Q: The target is a CheW-like domain-containing protein from Rhodanobacteraceae, possibly just one domain of it.

Target sequence: MNTASPRTRMPPVEATDQSWLVFALAGQRYAAPLAQVGEVLRDGELTPVPGAAPDLLGIRHLRGQIVPVMDGRRRLDLAQQPPADAASIRVVMLQVAGQTVGFRVDAIGELIHPAADAIEPPPAGRGPRTGDPVKGVVPVDGGFVALLDVARLCRVPGEA

Starting minibinder: SSELRKLLAKYKDPKYLMQAIVMFMIQTNSPEVRKELFEIAEEAAEKYGMNEQLEFLRKHFGQ

The two are predicted to dock like this:
């Protein structure tokens, strides 16, 4: 594990850019920067927002604040079938520009710490040029983890 | 009118306009911004028939 000199080790203060929380959506693995994850809650009751776009599931009250909760599958254009294990559903509280947005996912996975040179460009049709929230991919055992740009993930659709 | 009205004018579809209003209501601590958001929502309710949506906003973000 510690085979390199101290100068080649990543500093602890930069763990926020190196650590990613993995979660599952529709059999695919995605991740958000751990520094932008507040807390992870079980799925819970939401107040629907009438007339809003379907990717906004609703709002919930959390410690005196109103928090919007987004549907992760809809936000990433994934299959809308319910997950096989409803008990695994979580809401990941994402921090963006000083605000909290809940992001409902099928299940929480592990933390990963990819080296910068292990991050590959997003697949064709994904990435910042298309406005897609996937900013890169990391090979892992048995597949890939898609790394998300949280600000782009939480943007209201229909803005130019 | 303000920069907020310019920003929200980009949402021509009422459902995305409503979503944007909710997101801005959640973000702001400014009573002035909240008042302007309610004015925009009232105008949208008259224009698009979004009275249920306006009542939702009053219930959850009203003073």
């Amino acid at each position: 594990m510690n085979t390199a000199s101290p100068r080649t080790r990543m500093p602890p203060v930069e763990a926020t850019d190196q650590s990613w929380l993995v979660f599952a959506l529709a059999g695919q693995r995605y991740a958000a920067p751990l520094a932008q994850v507040g807390e992870v809650l079980r799925d819970g009751e939401l107040t629907p927002v009438p007339g809003a776009a379907p990717d906004l599931l609703g709002i919930r009250h959390l410690r005196g604040q109103i928090v919007p909760v987004m549907d992760g599958r809809r936000r990433l254009d994934l299959a809308q079938q319910p997950p096989a294990d409803a008990a695994s559903i979580r809401v990941v509280m994402l921090q963006v520009a000083g605000q909290t947005v809940g992001f409902r996912v099928d299940a929480i996975g592990e933390l990963i710490h990819p080296a910068a040179d292990a991050i590959e460009p997003p697949p064709a049709g994904r990435g910042p040029r298309t406005g897609d929230p996937v900013k890169g991919v990391v090979p892992v055992d048995g597949g890939f983890v898609a790394l998300l740009d949280v600000a782009r993930l939480c943007r209201v659709p229909g803005e130019a | 009118s303000s920069e907020l009205r310019k920003l929200l004018a980009k949402y021509k579809d009422p459902k995305y306009l409503m979503q944007a209003i909710v997101m801005f209501m959640i973000q702001t601590n400014s009573p002035e911004v909240r008042k302007e958001l309610f004015e925009i929502a009232e105008e949208a309710a008259e224009k698009y028939g979004m009275n249920e949506q306006l009542e939702f906003l009053r219930k959850h973000f009203g003073q």

A: All the structures and binding effects here come from computation rather than measurement.

Q: The first trial is M23K. In the binder's second helix, M23 rests against target P68. Is the lysine variant predicted to be the better binder?

A: No, it is predicted to be comparable. K23 forms a salt bridge with target E159, and binder K10 reaches target A160. The charge pair may only offset the lost nonpolar contact. The starting design remains the template, the best design so far, on which each change is made.

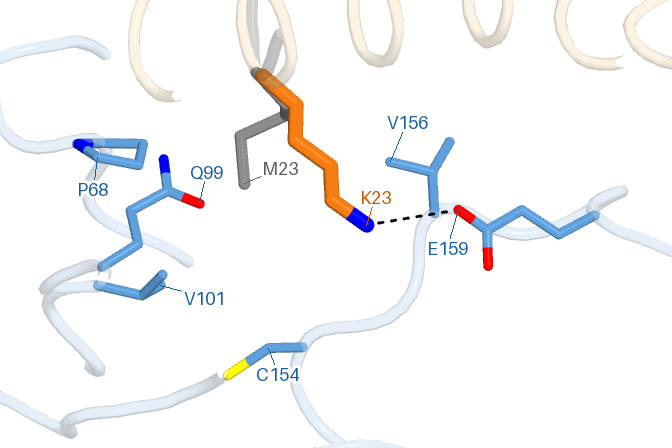
M23K near target P68 and E159, with the old side chain gray, the new one orange and target residues blue. In every panel, a dashed line is a polar contact in that particular model; the discussion ignores those that don't recur across predictions.

Q: In the binder's fourth helix, F56 lies against target V49, P50 and I59. Does F56M make it bind better?

A: No, it is predicted to bind worse. The model cannot place this variant reliably, so its contacts are unknown. A flexible methionine probably covers that nonpolar patch less well than a broad ring. F56 stays.

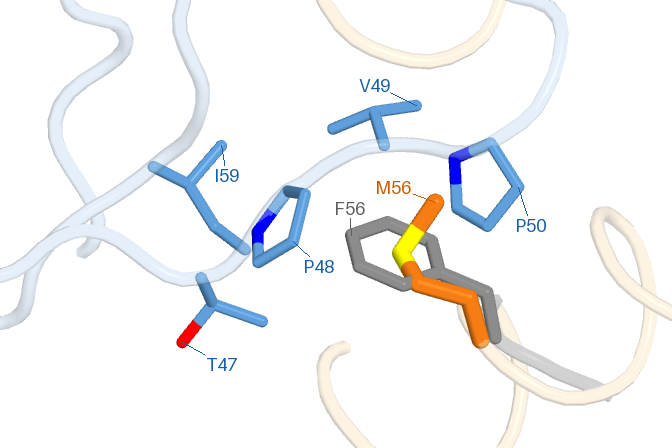
F56M beside target V49, P50 and I59.

Q: K10, in the binder's first helix, only grazes target G158. How does K10T look for binding?

A: Unremarkable, with predicted binding about the same. T10 just brushes target E159. Binder M18 gains contact with target G51, while binder Y11 loses its hydrogen bond and packing with E159. This side chain seems peripheral, and the template keeps lysine.

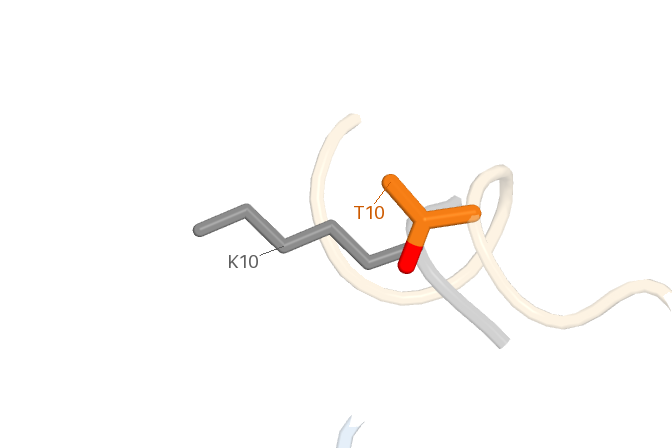
K10T, with no target residue close enough to be drawn.

Q: I26, in the binder's second helix, touches target I66 and P68. Is I26W predicted to be an improvement?

A: No, it is predicted to be worse, and no dependable bound arrangement emerges. Tryptophan may simply be too bulky to fit against this target strand. The change is dropped.

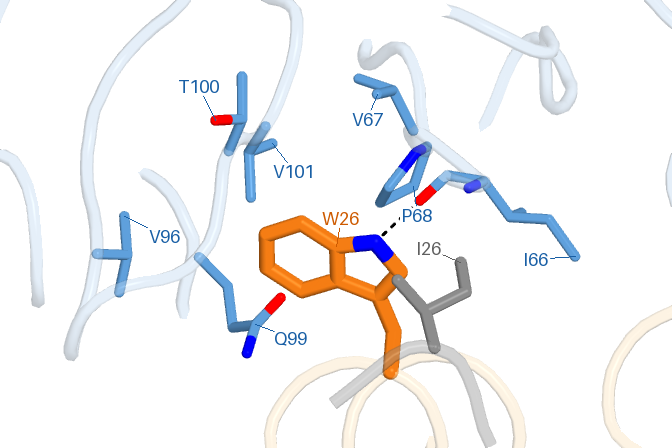
I26W near target I66, P68 and V101.

Q: On the same helix, binder M18 meets target V49. Does M18Y strengthen binding?

A: No, computed binding weakens. The variant's position on the target is too uncertain to read contacts from, but a rigid ring may suit this loop less than a pliable chain does. M18 stays.

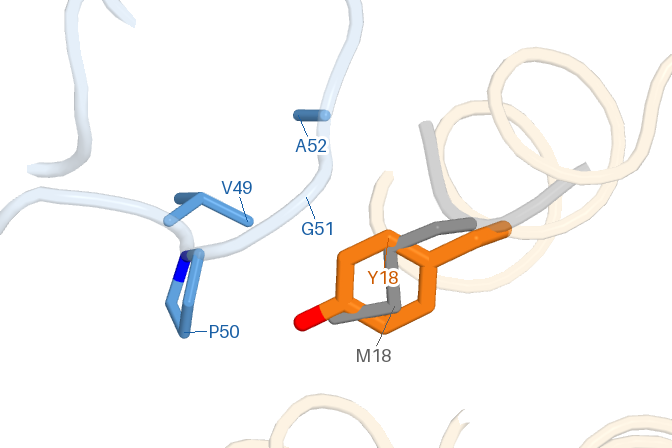
M18Y beside the target loop from V49 to A52.

Q: H60, in the binder's fourth helix, leans on target I59. How does H60S look?

A: Poor; predicted binding deteriorates. There is no trustworthy model of the complex, though serine is plausibly too short to reach I59 as histidine does. The template is unchanged.

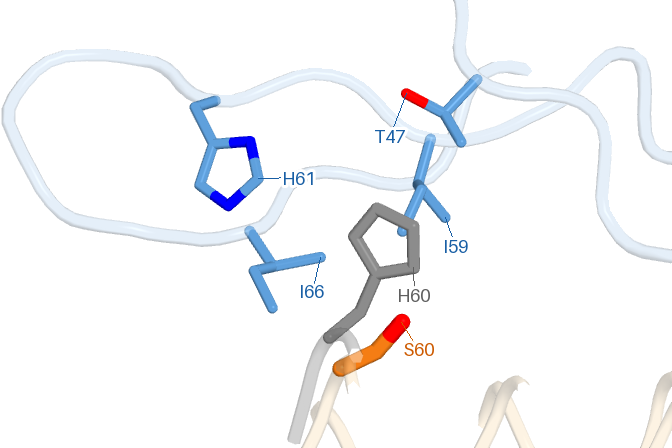
H60S near target I59, H61 and I66.

Q: Binder I26 still touches target I66 and P68. Is the I26A variant predicted to be the better binder?

A: Yes, it is predicted to be better, and it becomes the template. A26 keeps only the P68 contact. Elsewhere, binder K15 gains a backbone-to-backbone hydrogen bond with target A53, and binder M18 reaches target G51 and A52. A smaller side chain may let the helix settle more closely, which would also fit the tryptophan result.

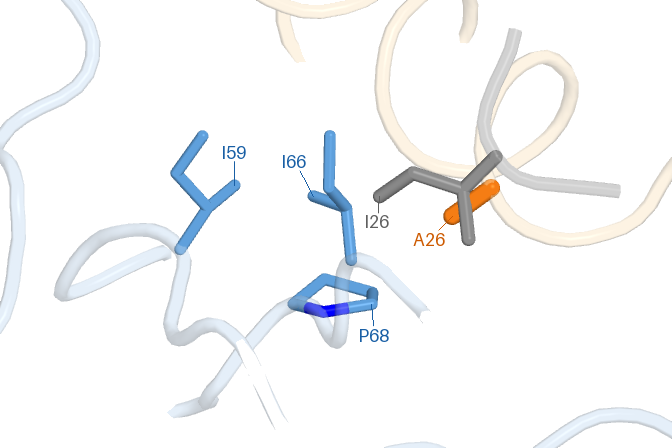
I26A near target I59, I66 and P68.

Q: K15, in the binder's second helix, now touches target A52, A53 and P54 and has that backbone bond to A53. Does K15R help?

A: Yes, predicted binding goes up, and R15 joins A26 in the template. Arginine retains the backbone bond and the A53 contact but loses the other two. Both residues are positively charged, and the contacts do not explain the gain.

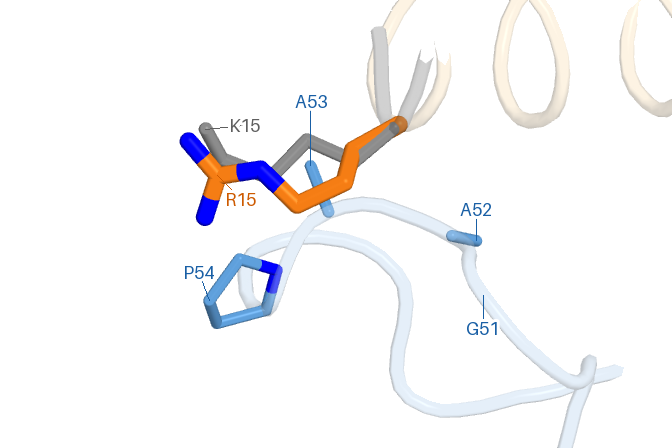
K15R beside target A52, A53 and P54.

Q: How does F56S look, with binder F56 still covering target V49, P50 and I59?

A: Very poor; predicted binding falls sharply, and the binder finds no convincing placement. A small polar serine would leave the nonpolar patch largely uncovered. Together with the methionine result, this suggests the ring matters, and it is kept.

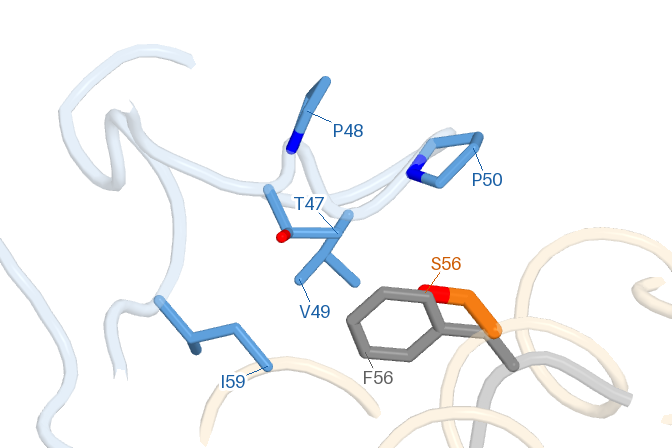
F56S facing target V49, P50 and I59.

Q: Q19, in the binder's second helix, contacts target L56 and V156. Is Q19N predicted to bind better?

A: No, it is predicted to be comparable. N19 keeps both contacts, touches target A53 and hydrogen-bonds to its backbone. Binder Y11 also bonds to the backbone of target V156. Either amide appears to fit, and the added bonds bring no clear benefit, so Q19 stays.

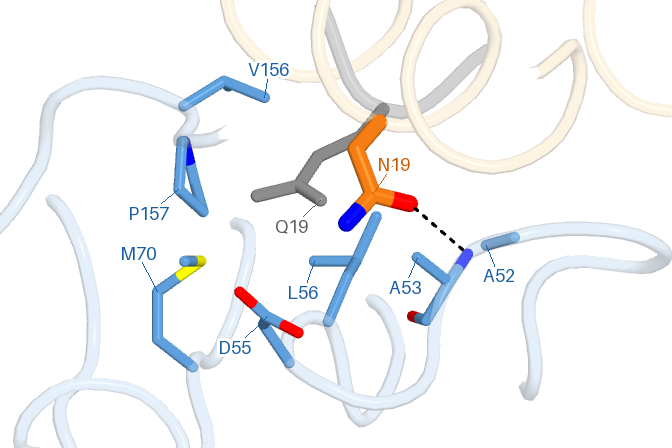
Q19N among target A53, L56 and V156.

Q: Binder A26 sits against target P68. Does A26E improve binding?

A: No, it is predicted to bind far worse, with no reliable bound structure. Glutamate would push a longer, charged side chain toward a largely nonpolar surface, probably adding the cost of shedding water to that of crowding. Alanine remains.

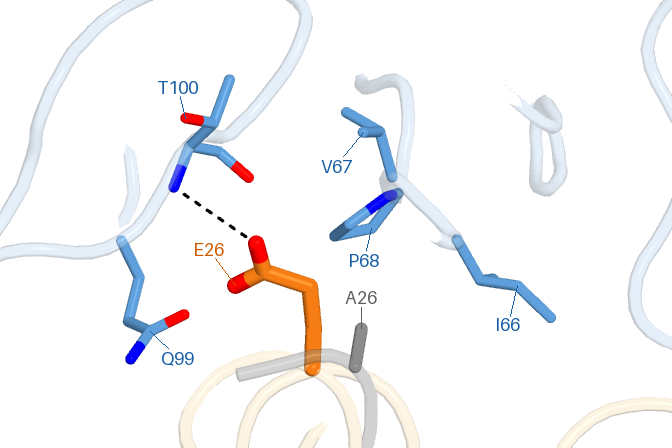
A26E near target I66, P68 and Q99.

Q: Q53, in the binder's fourth helix, touches target P50 and G51. How does Q53P look?

A: Promising: predicted binding improves, and P53 enters the template alongside R15 and A26. It contacts only target P50. Proline often disrupts helices but is well tolerated in their first turn, about where this position seems to lie. It may steady the helix while offering P50 a compact nonpolar surface.

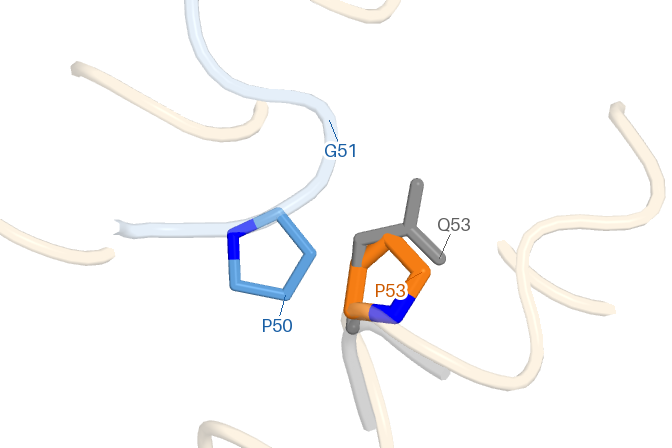
Q53P beside target P50 and G51.

Q: Binder H60 still leans on target I59. Is H60F predicted to give the better binder?

A: No, it is predicted to be far worse, despite broader contact. F60 touches target T47, I59, H61 and I66, while binder A26 reaches I66 and binder F56 reaches T47. However, binder Y11, M23 and Q27 lose their hydrogen bonds to target E159, Q99 and A97, respectively. The larger ring may shift the binder enough to break them. Since serine also does worse, histidine's size and polarity seem a good match, and it stays.

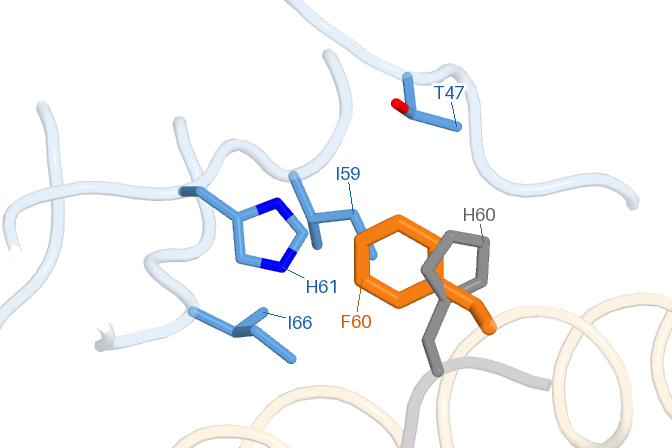
H60F among target T47, I59, H61 and I66.

Q: Binder P53 rests on target P50. Does P53M raise binding?

A: No, predicted binding drops. M53 hardly reaches P50. Like the original glutamine, methionine is long and flexible, which supports the idea that proline's compact rigidity is useful here. P53 is retained.

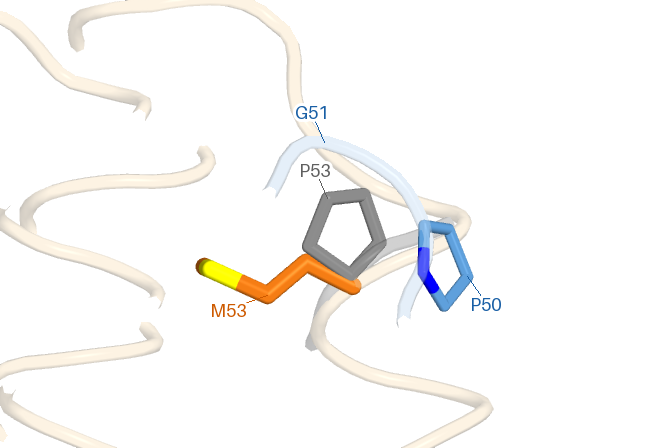
P53M beside target P50 and G51.

Q: How does F56M look on the present template, where binder F56 contacts target V49, P50 and I59?

A: Very poor; predicted binding deteriorates greatly. Of those three, M56 holds only V49. Binder V22, M50 and H60 pick up target V49, G51 and T47, respectively, but binder M18 loses V49 and G51. The interface seems to rearrange without a ring spanning the patch, so F56 stays.

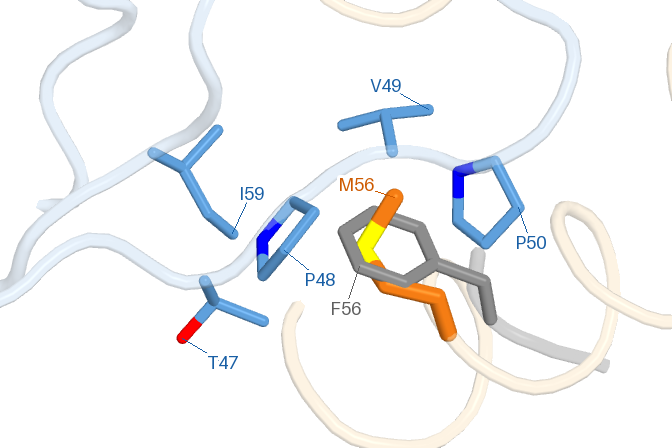
F56M near target T47, V49, P50 and I59.

Q: Binder M18 lies along target V49, G51 and A52. Is the M18F variant predicted to be better?

A: No, it is predicted to be worse. F18 keeps V49 and A52 but loses G51. Tyrosine and phenylalanine both fall short, so the hydroxyl is unlikely to be the whole problem. Methionine probably follows the loop's contour better, and it is kept.

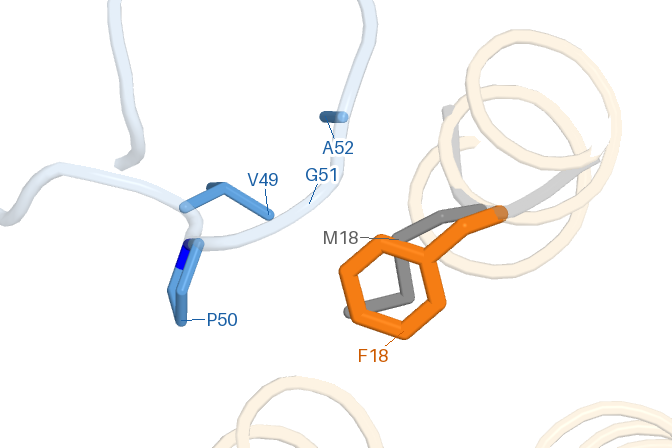
M18F beside target V49, G51 and A52.

Q: F61, in the binder's fourth helix, contacts target I66. Does F61Q make it bind better?

A: No, it is predicted to bind much worse. Q61 makes no consistent contact with the target. A polar amide is likely a poor substitute for a ring against isoleucine, so the template keeps F61.

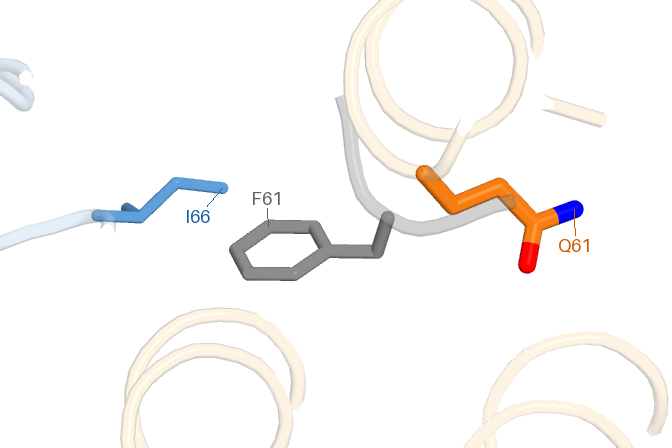
F61Q near target I66.

Q: Y16, in the binder's second helix, touches target A53, V156, P157 and G158. How does Y16E look?

A: Poor; predicted binding declines. E16 retains only P157. Binder Y11 gains a hydrogen bond to the P157 backbone, and binder Q19 and M23 reach target A53 and V156, respectively. Yet binder K10 and Y11 both lose target E159, including Y11's hydrogen bond. Glutamate lacks the ring's broad surface and may repel that acidic residue. Y16 stays.

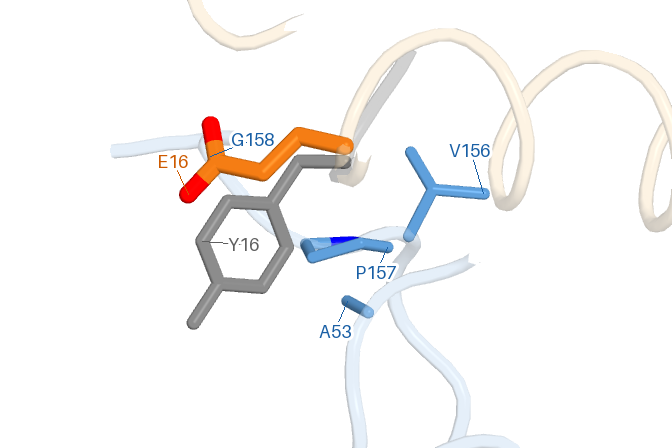
Y16E near target A53, V156, P157 and G158.

Q: Which design comes out best overall?

A: The template carrying I26A, K15R and Q53P. It is predicted to bind far better than the starting design, and its interface is modelled with confidence.

Final sequence: SSELRKLLAKYKDPRYLMQAIVMFMAQTNSPEVRKELFEIAEEAAEKYGMNEPLEFLRKHFGQ

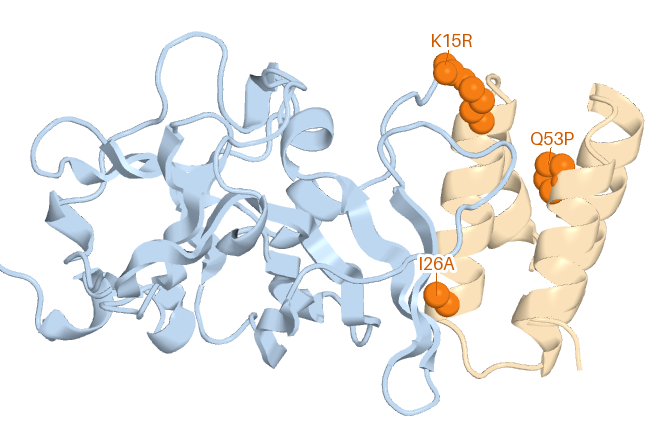
The whole final complex, with the target pale blue, the binder pale orange and side chains that differ from the start as orange spheres.

Q: What does this target want from a binder?

A: The predictions favor well-fitted nonpolar contact from the second and fourth helices. In the fourth, binder F56 spans target V49, P50 and I59, and binder F61 meets target I66. Both appear to need their rings. Histidine is preferred at binder position 60, beside target I59, and proline at 53, against target P50.

In the second helix, the predictions favor small alanine at 26 against target P68, flexible methionine at 18 along the target's V49 to A52 loop, and aromatic tyrosine at 16 by target V156 to G158. Arginine is preferred at 15, for unclear reasons. Binder positions 10, 19 and 23 each tolerate the one alternative tried.

The predictions argue against bulk or negative charge at binder position 26, rings at 18, glutamate at 16, serine or phenylalanine at 60, and giving up the rings at 56 or 61. They also suggest preserving the hydrogen bonds to target E159, Q99 and A97 as a group. Fit seems to matter more than added contact: each retained change touches less of the target than the residue it replaces, yet improves predicted binding.